Client: My target is a peptidoglycan DD-metalloendopeptidase family protein from Phenylobacterium sp., possibly a single domain: REHEGVDYVATAGQTVTAPISGYVSKIGYAYPDDQTLRFVEIDNPALHLTARVFYVDPGVAVGDAVAIGHPIGAAHSLQQRYRGITDHVHLEIAEAGQKVDAQRLILARNETVPVEAAGD

My starting antibody Fv, numbered sequentially along each chain, is: VH: QVQLQQSGAEVKKPGESLKISCKGSGYTFTDYFIGWVRQMPGKGLEWMGIIDPEDSNTRYSPSFQGQVTISADKSISTAYMQWSSLKASDTAMYYCARLDEIESKTRGYDYNLTIVIWGQGTMVTVSS VL: DIQMTQSPSTLSASVGDRVTITCRASQSIGNYLAWYQQKPGKAPKLLIYQATNLESGVPSRFSGSESGTEFTLTISSLQPDDFATYYCQQLSRGPFTFGQGTKLEIK

The two are predicted to dock like this:
């Protein structure tokens, strides 16, 4: 039932980074009725990977090249939509067009967690 | 040319079902959200809900939740609004609208959604 | 829900007048505000997006402004073609509510 992705606790305004290298292919909306809850999509055709990082205020544009760990924006507060929920970013990864277990894939590939630890 | 073509006017009785359509042409249908707006005779515009045709993610205004069904068939570039049992109070003009991404003037990294393209409207009349 | 309070509900003015229509949001909506013109029997037409930006093809006598949660649409010199009903809409978060509308009547 849970959306096939991984949640990372993040304070509003916290730097969010690219979980894979590639190109920003889309800046979209988590919900069609909320312009403040965005996602950044990164496409890596060579690896057949696409990542979406949700609940981020974008700091990159479509067409930008990004490396793992490159800042892509800042975490956006979820309190207006989900009062009382712990603020977080949400990561989904698709491999060859199929959603995959993002946490397992990130750990297996030694890829960066999309939020920086405090003080980075 | 980008168009939203809505199905024709409907005259119905209370209790009947109805499905009206909104066909997008001249663009990639799944790239844009489709919203629905009601206008009762002589009244203002009311937001009903919105759908992302790519994955059928749908959100309703609370006043319309459970009252109508918004859906899309991306294979024929068409969004729908459906009532299972019409009421006289459903008499209104119904518009579909495409939400266009317009580059933010304050940030070159971001886009704001705004309605630019409207369908011509479908008049639905429900009377005994 | 975010309410949009639009005023006045009816406005009478003469050709050449400067007119101003106001919408107030019940919560902060940033610049996620659009203005529409609607003539009888027709779909609404976008005039202003992002609170202050003129849509392509709209005459330059139309302008929008914002201050906090208060938004205005101004027509600097009213023309006969401007007889219509005007709506604001907030597009920050759902439901994407409209103001009640302002019917602009040309004397």
């Amino acid at each position: 039932r849970e959306h096939e992705g991984v949640d990372y606790v993040a304070t509003a305004g916290q730097t969010v980074t690219a979980p894979i290298s590639g190109y920003v292919s889309k800046i979209g909306y988590a919900y069609p009725d909320d312009q403040t809850l965005r996602f950044v999509e990164i496409d890596n055709p060579a690896l057949h990977l696409t990542a979406r990082v949700f609940y981020v205020d974008p700091g990159v544009a479509v067409g930008d090249a990004v490396a793992i760990g490159h800042p892509i924006g800042a975490a956006h507060s979820l309190q207006q939509r989900y009062r009382g929920i712990t603020d977080h970013v949400h990561l989904e990864i698709a491999e060859a067009g199929q959603k995959v277990d993002a946490q397992r894939l990130i750990l297996a590939r030694n890829e960066t967690v999309p939020v920086e630890a405090a003080g980075d | 040319q980008v168009q939203l073509q809505q199905s024709g006017a409907e005259v119905k009785k209370p209790g009947e079902s109805l499905k009206i359509s909104c066909k997008g042409s001249g663009y990639t249908f799944t790239d844009y959200f489709i919203g629905w707006v009601r206008q009762m005779p002589g009244k203002g515009l009311e937001w009903m809900g919105i759908i992302d045709p790519e994955d059928s993610n749908t959100r309703y205004s609370p006043s319309f939740q459970g009252q109508v069904t918004i859906s899309a068939d991306k294979s024929i570039s068409t969004a729908y609004m459906q009532w299972s049992s019409l009421k006289a109070s459903d008499t209104a003009m119904y518009y579909c609208a495409r939400l266009d991404e317009i580059e933010s003037k304050t940030r070159g990294y971001d886009y704001n959604l705004t309605i630019v393209i409207w369908g011509q409207g479908t008049m639905v009349t429900v009377s005994s | 829900d975010i309410q949009m309070t639009q005023s006045p509900s009816t406005l009478s003015a003469s050709v050449g007048d400067r007119v101003t229509i106001t919408c107030r949001a019940s919560q902060s909506i940033g610049n996620y505000l659009a203005w529409y013109q609607q003539k009888p029997g027709k779909a609404p037409k976008l005039l202003i997006y992002q609170a202050t930006n003129l849509e392509s093809g709209v005459p330059s006598r139309f302008s929008g402004s914002e201050s906090g949660t208060e938004f205005t649409l101004t027509i600097s010199s009213l023309q006969p073609d401007d007889f219509a009903t005007y709506y604001c809409q907030q597009l920050s978060r759902g439901p994407f509510t409209f103001g009640q509308g302002t019917k602009l009547e040309i004397k």

Where is the site?

Consultant: It centres on the target's Ala30–Thr36 loop, with strand residues Ile27, Tyr29 and Arg38 and further loop residues Val60, Ala61, Gln80 and Arg81. Every structure and binding effect here is computed, not measured.

Client: With tyrosine in place of heavy-chain Ile50 and methionine in place of heavy-chain Tyr111, is the complex more or less stable?

Consultant: Far less stable, by prediction. In the parent sequence, our best design so far, Ile50 in CDR-H2 rests against target Pro32 and Asp33, and Tyr111 in CDR-H3 makes backbone hydrogen bonds with target Tyr29 and Arg38. The mutant has no reliable placement, so its contacts cannot explain the loss.

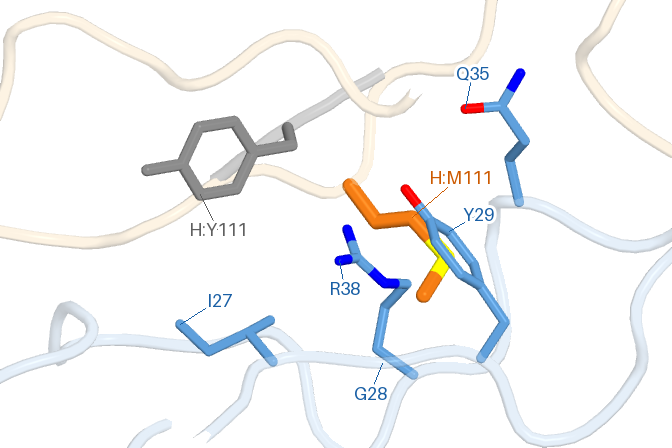
Methionine replacing heavy-chain Tyr111, overlaid on the parent's pose near target Tyr29, Gln35 and Arg38, with the old side chain gray, the new orange and the target blue. Here and below, any dashes link polar atoms that lie close in one sampled model; some don't hold up in repeat predictions, and the text doesn't count them.

Client: If I introduce tyrosine in place of heavy-chain Arg59 and asparagine in place of light-chain Gly94, does binding go down?

Consultant: Yes, predicted binding drops. Tyrosine removes a positive charge near target Arg81 but loses target Tyr31, while asparagine keeps the backbone bond to target Asp33. Heavy-chain Phe33 and Asn57 also lose packing, which may outweigh small gains elsewhere.

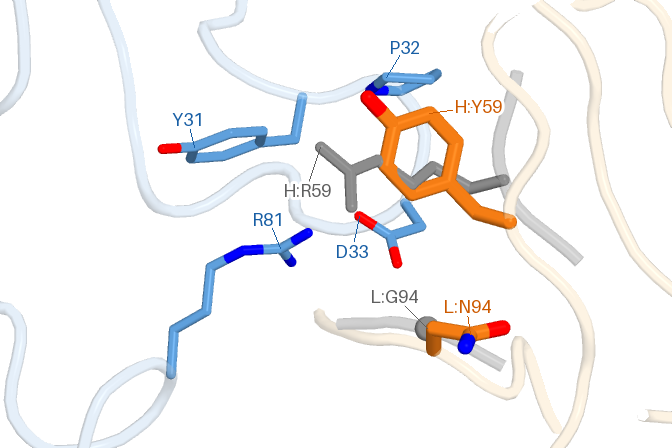
Heavy-chain Tyr59 and light-chain Asn94 with target Tyr31, Pro32, Asp33 and Arg81.

Client: Is the mutant with leucine in place of heavy-chain Tyr111 and alanine in place of light-chain Ser92 a weaker or stronger partner?

Consultant: Weaker, the models suggest. Leucine keeps the backbone bond to target Tyr29 but not to Arg38, and light-chain Arg93 leaves target Gln80. Alanine preserves the bond to target Gln35, which needs only backbone atoms.

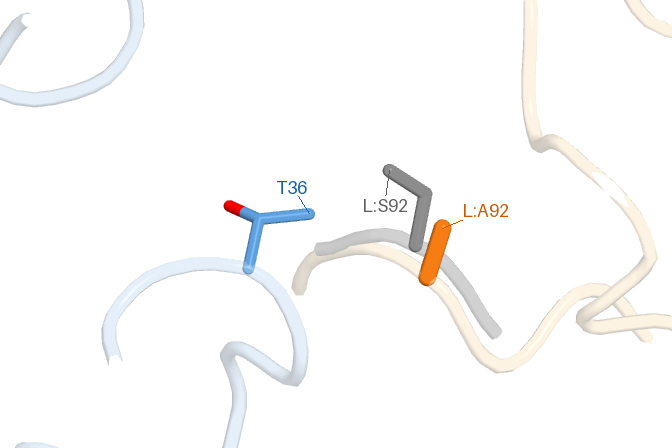
Alanine replacing light-chain Ser92 beside target Thr36.

Client: Sort phenylalanine in place of heavy-chain Ile50, with asparagine in place of light-chain Tyr32: stronger binder, weaker binder, or no change?

Consultant: A much weaker predicted binder. Tyr32 in CDR-L1 normally lies against target Gln35, but this mutant cannot be positioned with confidence. Both aromatic replacements of Ile50 fare badly, perhaps through crowding, though neither comes alone.

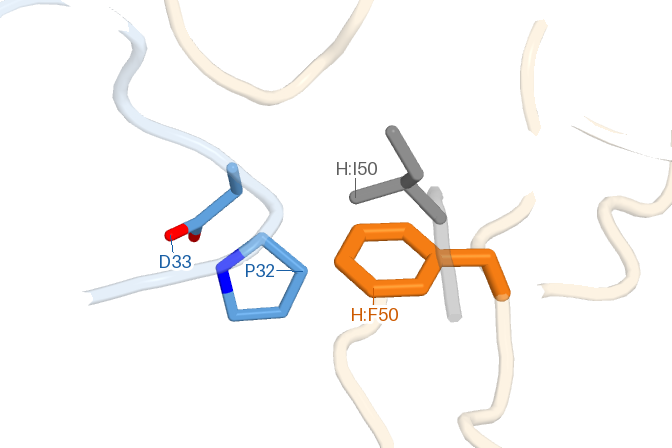
Phenylalanine replacing heavy-chain Ile50 near target Pro32 and Asp33.

Client: Would aspartate in place of heavy-chain Asn57 and arginine in place of light-chain Tyr32 make the complex more or less stable?

Consultant: Less stable, as computed. Aspartate still meets target Pro32, arginine still meets target Gln35, and heavy-chain Tyr109 even gains target Pro58. The contacts do not account for the decline.

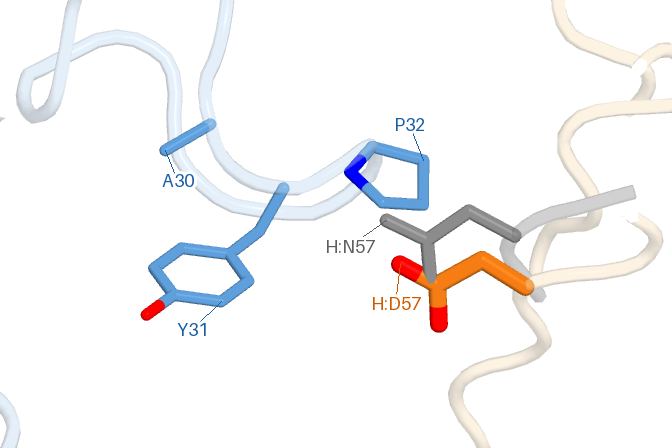
Aspartate replacing heavy-chain Asn57 beside target Ala30, Tyr31 and Pro32.

Client: So if I introduce threonine in place of heavy-chain Tyr111 and phenylalanine in place of heavy-chain Asn112, does binding go down?

Consultant: No, it is predicted to rise, and this becomes the parent sequence. Threonine only grazes target Tyr29 and Arg38, where tyrosine made backbone bonds. Phenylalanine, like the asparagine before it, just brushes target Tyr29 and Gln35. Such faint contacts leave the gain unexplained.

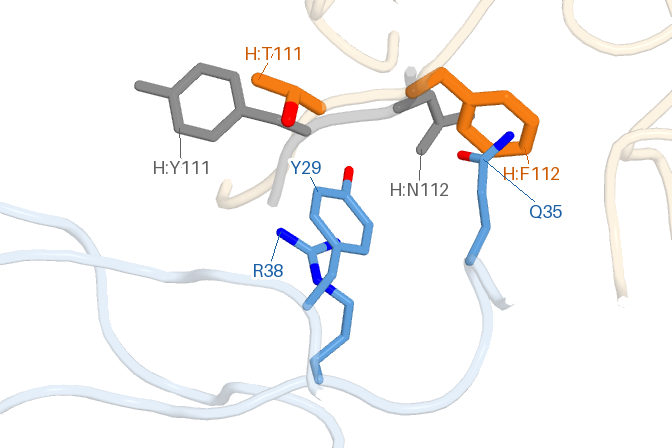
Heavy-chain Thr111 and Phe112 with target Tyr29, Gln35 and Arg38.

Client: Does aspartate in place of heavy-chain Asn57, now with lysine in place of heavy-chain Arg107, give a weaker or stronger partner?

Consultant: Stronger, by prediction, so both join the parent sequence. Aspartate keeps the contact with target Pro32. Arg107 sits close to the equally positive target Arg38, whereas lysine has no lasting target contact, which may ease repulsion. In this new parent, heavy-chain Thr111 hydrogen-bonds to target Tyr29 and makes a backbone bond with Arg38.

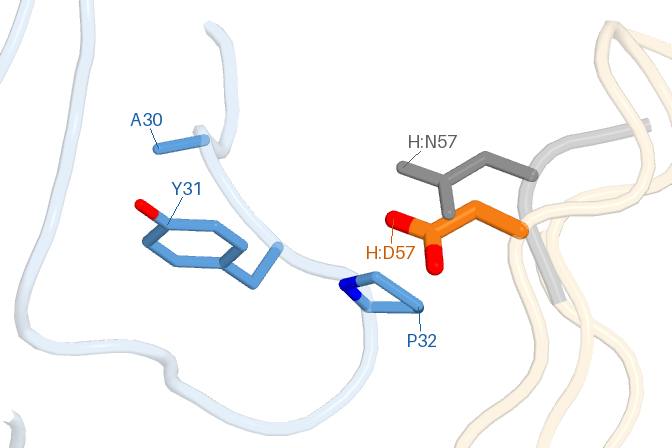
The aspartate substituted at heavy-chain position 57, with target Ala30, Tyr31 and Pro32.

Client: Which bin takes asparagine in place of heavy-chain Asp110 with arginine in place of heavy-chain Phe112: stronger, weaker, or no change?

Consultant: No real change in predicted binding, so the parent stays. Neutral asparagine gives up the salt bridge to target Arg38, heavy-chain Thr111 loses its bond to target Tyr29, and position 112 remains peripheral. Either those bonds are dispensable or something compensates.

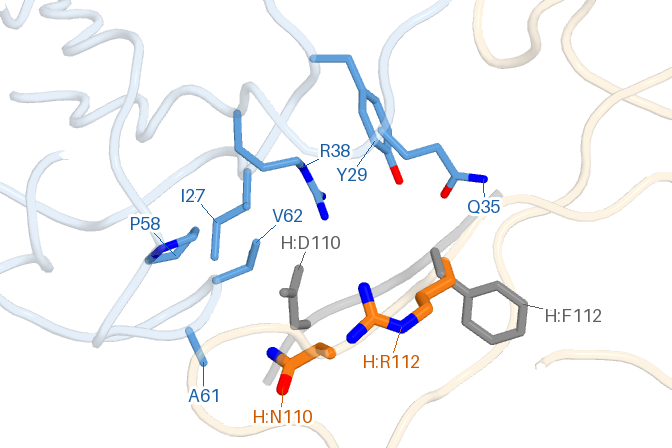
Heavy-chain Asn110 and Arg112 with target residues including Tyr29, Gln35 and Arg38.

Client: If asparagine in place of heavy-chain Phe112 and valine in place of light-chain Leu91 go in, is the complex more or less stable?

Consultant: Less stable in the models. Valine keeps the backbone bond to target Gln35, and asparagine skims target Tyr29 and Gln35 much as phenylalanine does. Both side chains shrink, but the contacts reveal no cause.

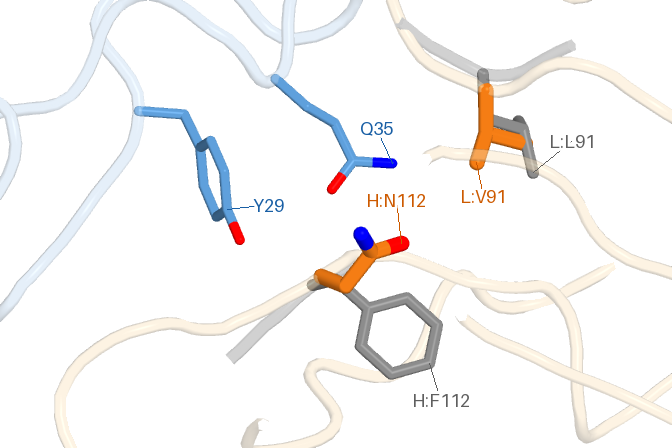
Heavy-chain Asn112 and light-chain Val91 with target Tyr29 and Gln35.

Client: With lysine in place of heavy-chain Tyr109 and isoleucine in place of heavy-chain Thr111, does binding go down?

Consultant: Yes, it is expected to fall. Tyrosine covers target Gly59, Val60 and Ala61, while lysine scarcely reaches Gly59. Isoleucine, lacking threonine's hydroxyl, keeps only a backbone bond to target Tyr29 and loses Arg38. Either loss could contribute.

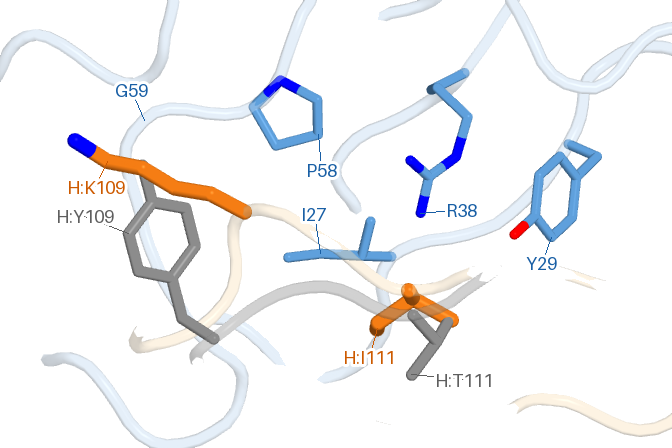
Heavy-chain Lys109 and Ile111 near target Tyr29, Arg38 and Gly59, with the parent overlaid on the mutant's pose.

Client: Is the mutant with glutamate in place of heavy-chain Ile50 and serine in place of light-chain Arg93 a weaker or stronger partner?

Consultant: Far weaker, the prediction says. Glutamate still touches target Pro32 and Asp33, but sets a negative charge beside that aspartate. Serine forfeits arginine's hydrogen bond and packing with target Gln80. Both plausibly hurt.

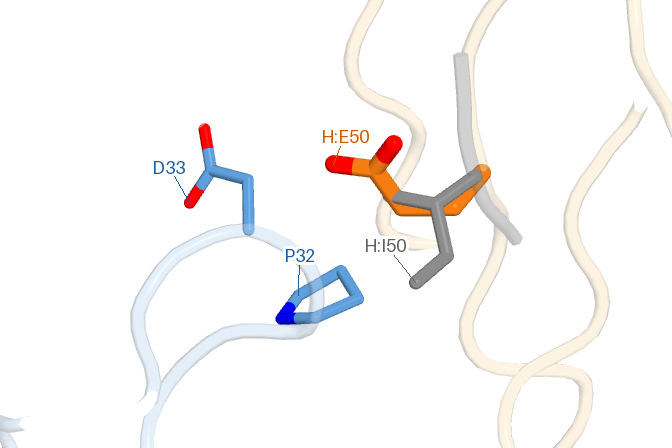
Glutamate replacing heavy-chain Ile50 beside target Pro32 and Asp33.

Client: Sort proline in place of heavy-chain Asp110, with arginine in place of light-chain Leu91: stronger, weaker, or no change?

Consultant: A much weaker binder, as modelled. Arginine retains the backbone bond to target Gln35. The salt bridge to target Arg38 disappears, and heavy-chain Tyr109 lifts off target Gly59 through Ala61. The Asn110 mutant tolerates losing that bridge, so I suspect proline's rigidity or arginine's bulk and charge.

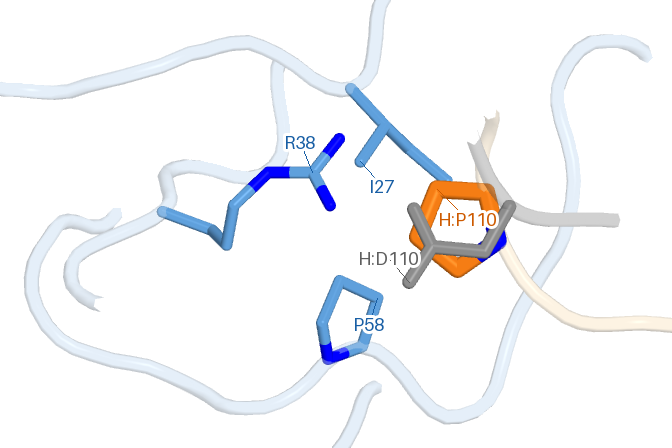
Proline replacing heavy-chain Asp110 near target Ile27, Arg38 and Pro58.

Client: Would lysine in place of heavy-chain Tyr109 and arginine in place of heavy-chain Leu113 make the complex more or less stable?

Consultant: Much less stable, by prediction. Lysine retains only target Ala61. Leucine nestles against target Tyr29 and Gln35; arginine keeps the backbone bond to Gln35 but stops packing against it. Heavy-chain Thr111 also loses its bonds. Extra positive charge may suit a loop facing target Arg38 poorly, though the Arg112 mutant holds steady.

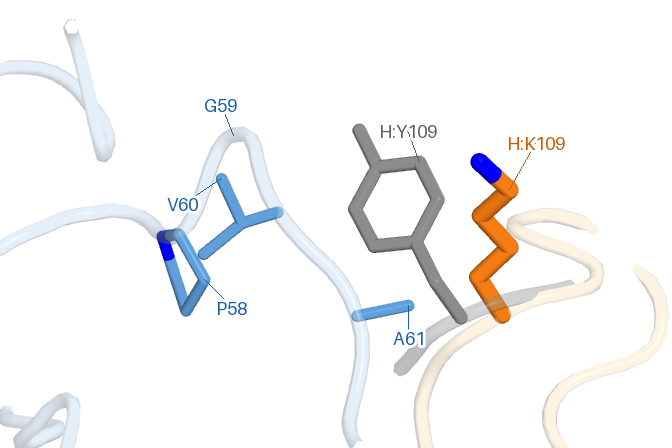
Lysine replacing heavy-chain Tyr109 near target Pro58, Gly59, Val60 and Ala61.

Client: If I introduce aspartate in place of heavy-chain Glu101 and lysine in place of light-chain Tyr32, does binding go down?

Consultant: No, predicted binding holds about steady, and the parent stays. Glutamate simply leans on target Tyr29; aspartate adds a hydrogen bond there and a salt bridge to target Arg38. However, heavy-chain Asp110 and Thr111 lose their bonds to Arg38, and lysine keeps target Gln35 but drops Thr36. The exchanges seem to cancel.

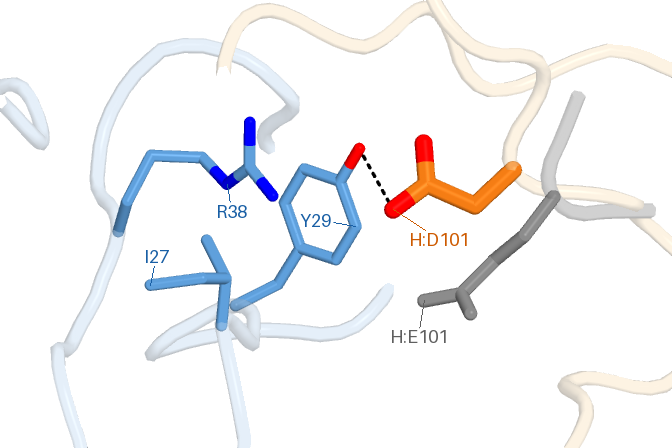
Aspartate replacing heavy-chain Glu101 with target Ile27, Tyr29 and Arg38.

Client: Does asparagine in place of heavy-chain Tyr109, with isoleucine in place of light-chain Ser92, give a weaker or stronger partner?

Consultant: Stronger, it appears from the predictions, and both are kept. Isoleucine preserves the backbone bond to target Gln35 and adds packing on Thr36, whose methyl group suits a nonpolar neighbour. Light-chain Arg93 gains target Asp34 but loses its hydrogen bond to Gln80, and heavy-chain Thr111 loses its bond to target Arg38. Asparagine touches only target Ala61, so tyrosine's broad coverage seems unnecessary.

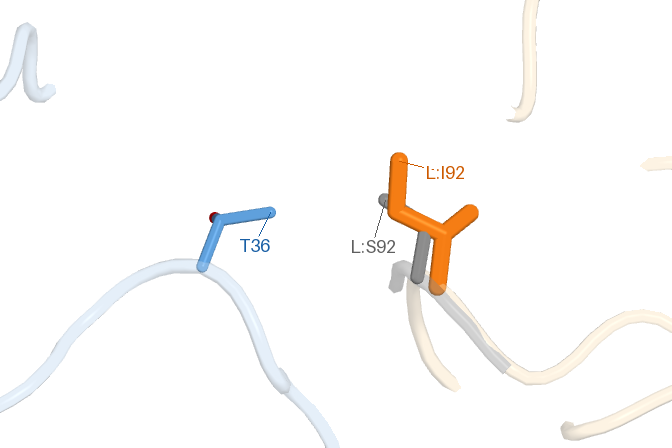
Isoleucine replacing light-chain Ser92 beside target Thr36.

Client: Which design is best overall?

Consultant: That last mutant, predicted to bind far better than the start, with moderate confidence in its interface. It carries heavy-chain Asp57, Lys107, Asn109, Thr111 and Phe112, plus light-chain Ile92: VH: QVQLQQSGAEVKKPGESLKISCKGSGYTFTDYFIGWVRQMPGKGLEWMGIIDPEDSDTRYSPSFQGQVTISADKSISTAYMQWSSLKASDTAMYYCARLDEIESKTKGNDTFLTIVIWGQGTMVTVSS VL: DIQMTQSPSTLSASVGDRVTITCRASQSIGNYLAWYQQKPGKAPKLLIYQATNLESGVPSRFSGSESGTEFTLTISSLQPDDFATYYCQQLIRGPFTFGQGTKLEIK

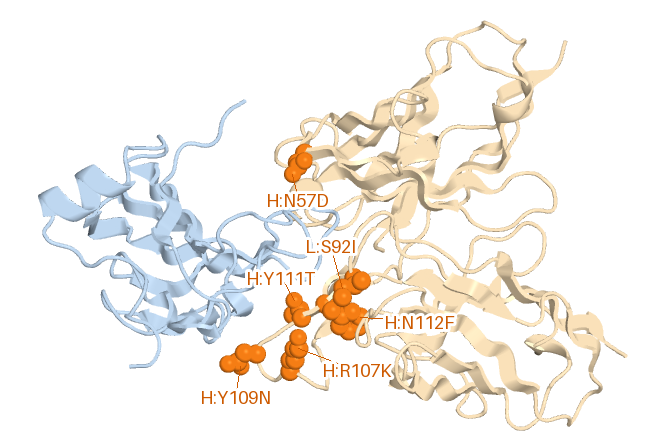
The final complex, with the target pale blue, the binder pale orange and side chains differing from the start as orange spheres.

Client: What does this target want from a binder?

Consultant: The predictions favor a close fit around its Pro32–Thr36 stretch. Heavy-chain Phe33, Ile50, Asp57 and Arg59 surround target Pro32, with a medium nonpolar side chain preferred at 50. Light-chain positions 91, 92 and 94 supply backbone bonds to target Gln35 and Asp33. The favored light-chain side chains are leucine at 91, isoleucine at 92 against target Thr36, a long arginine at 93 reaching target Gln80, and phenylalanine at 96 against target Asp33.

On the heavy chain, the models favor nonpolar Leu113 against target Tyr29 and Gln35, small polar residues at 109 and 111, and phenylalanine at 112. An acid can pair with target Arg38, though it seems optional.

They disfavor aromatics or glutamate at heavy-chain 50, lysine at 109, proline at 110, and arginine at heavy-chain 113 or light-chain 91. Since all mutations come in pairs, each preference remains an inference.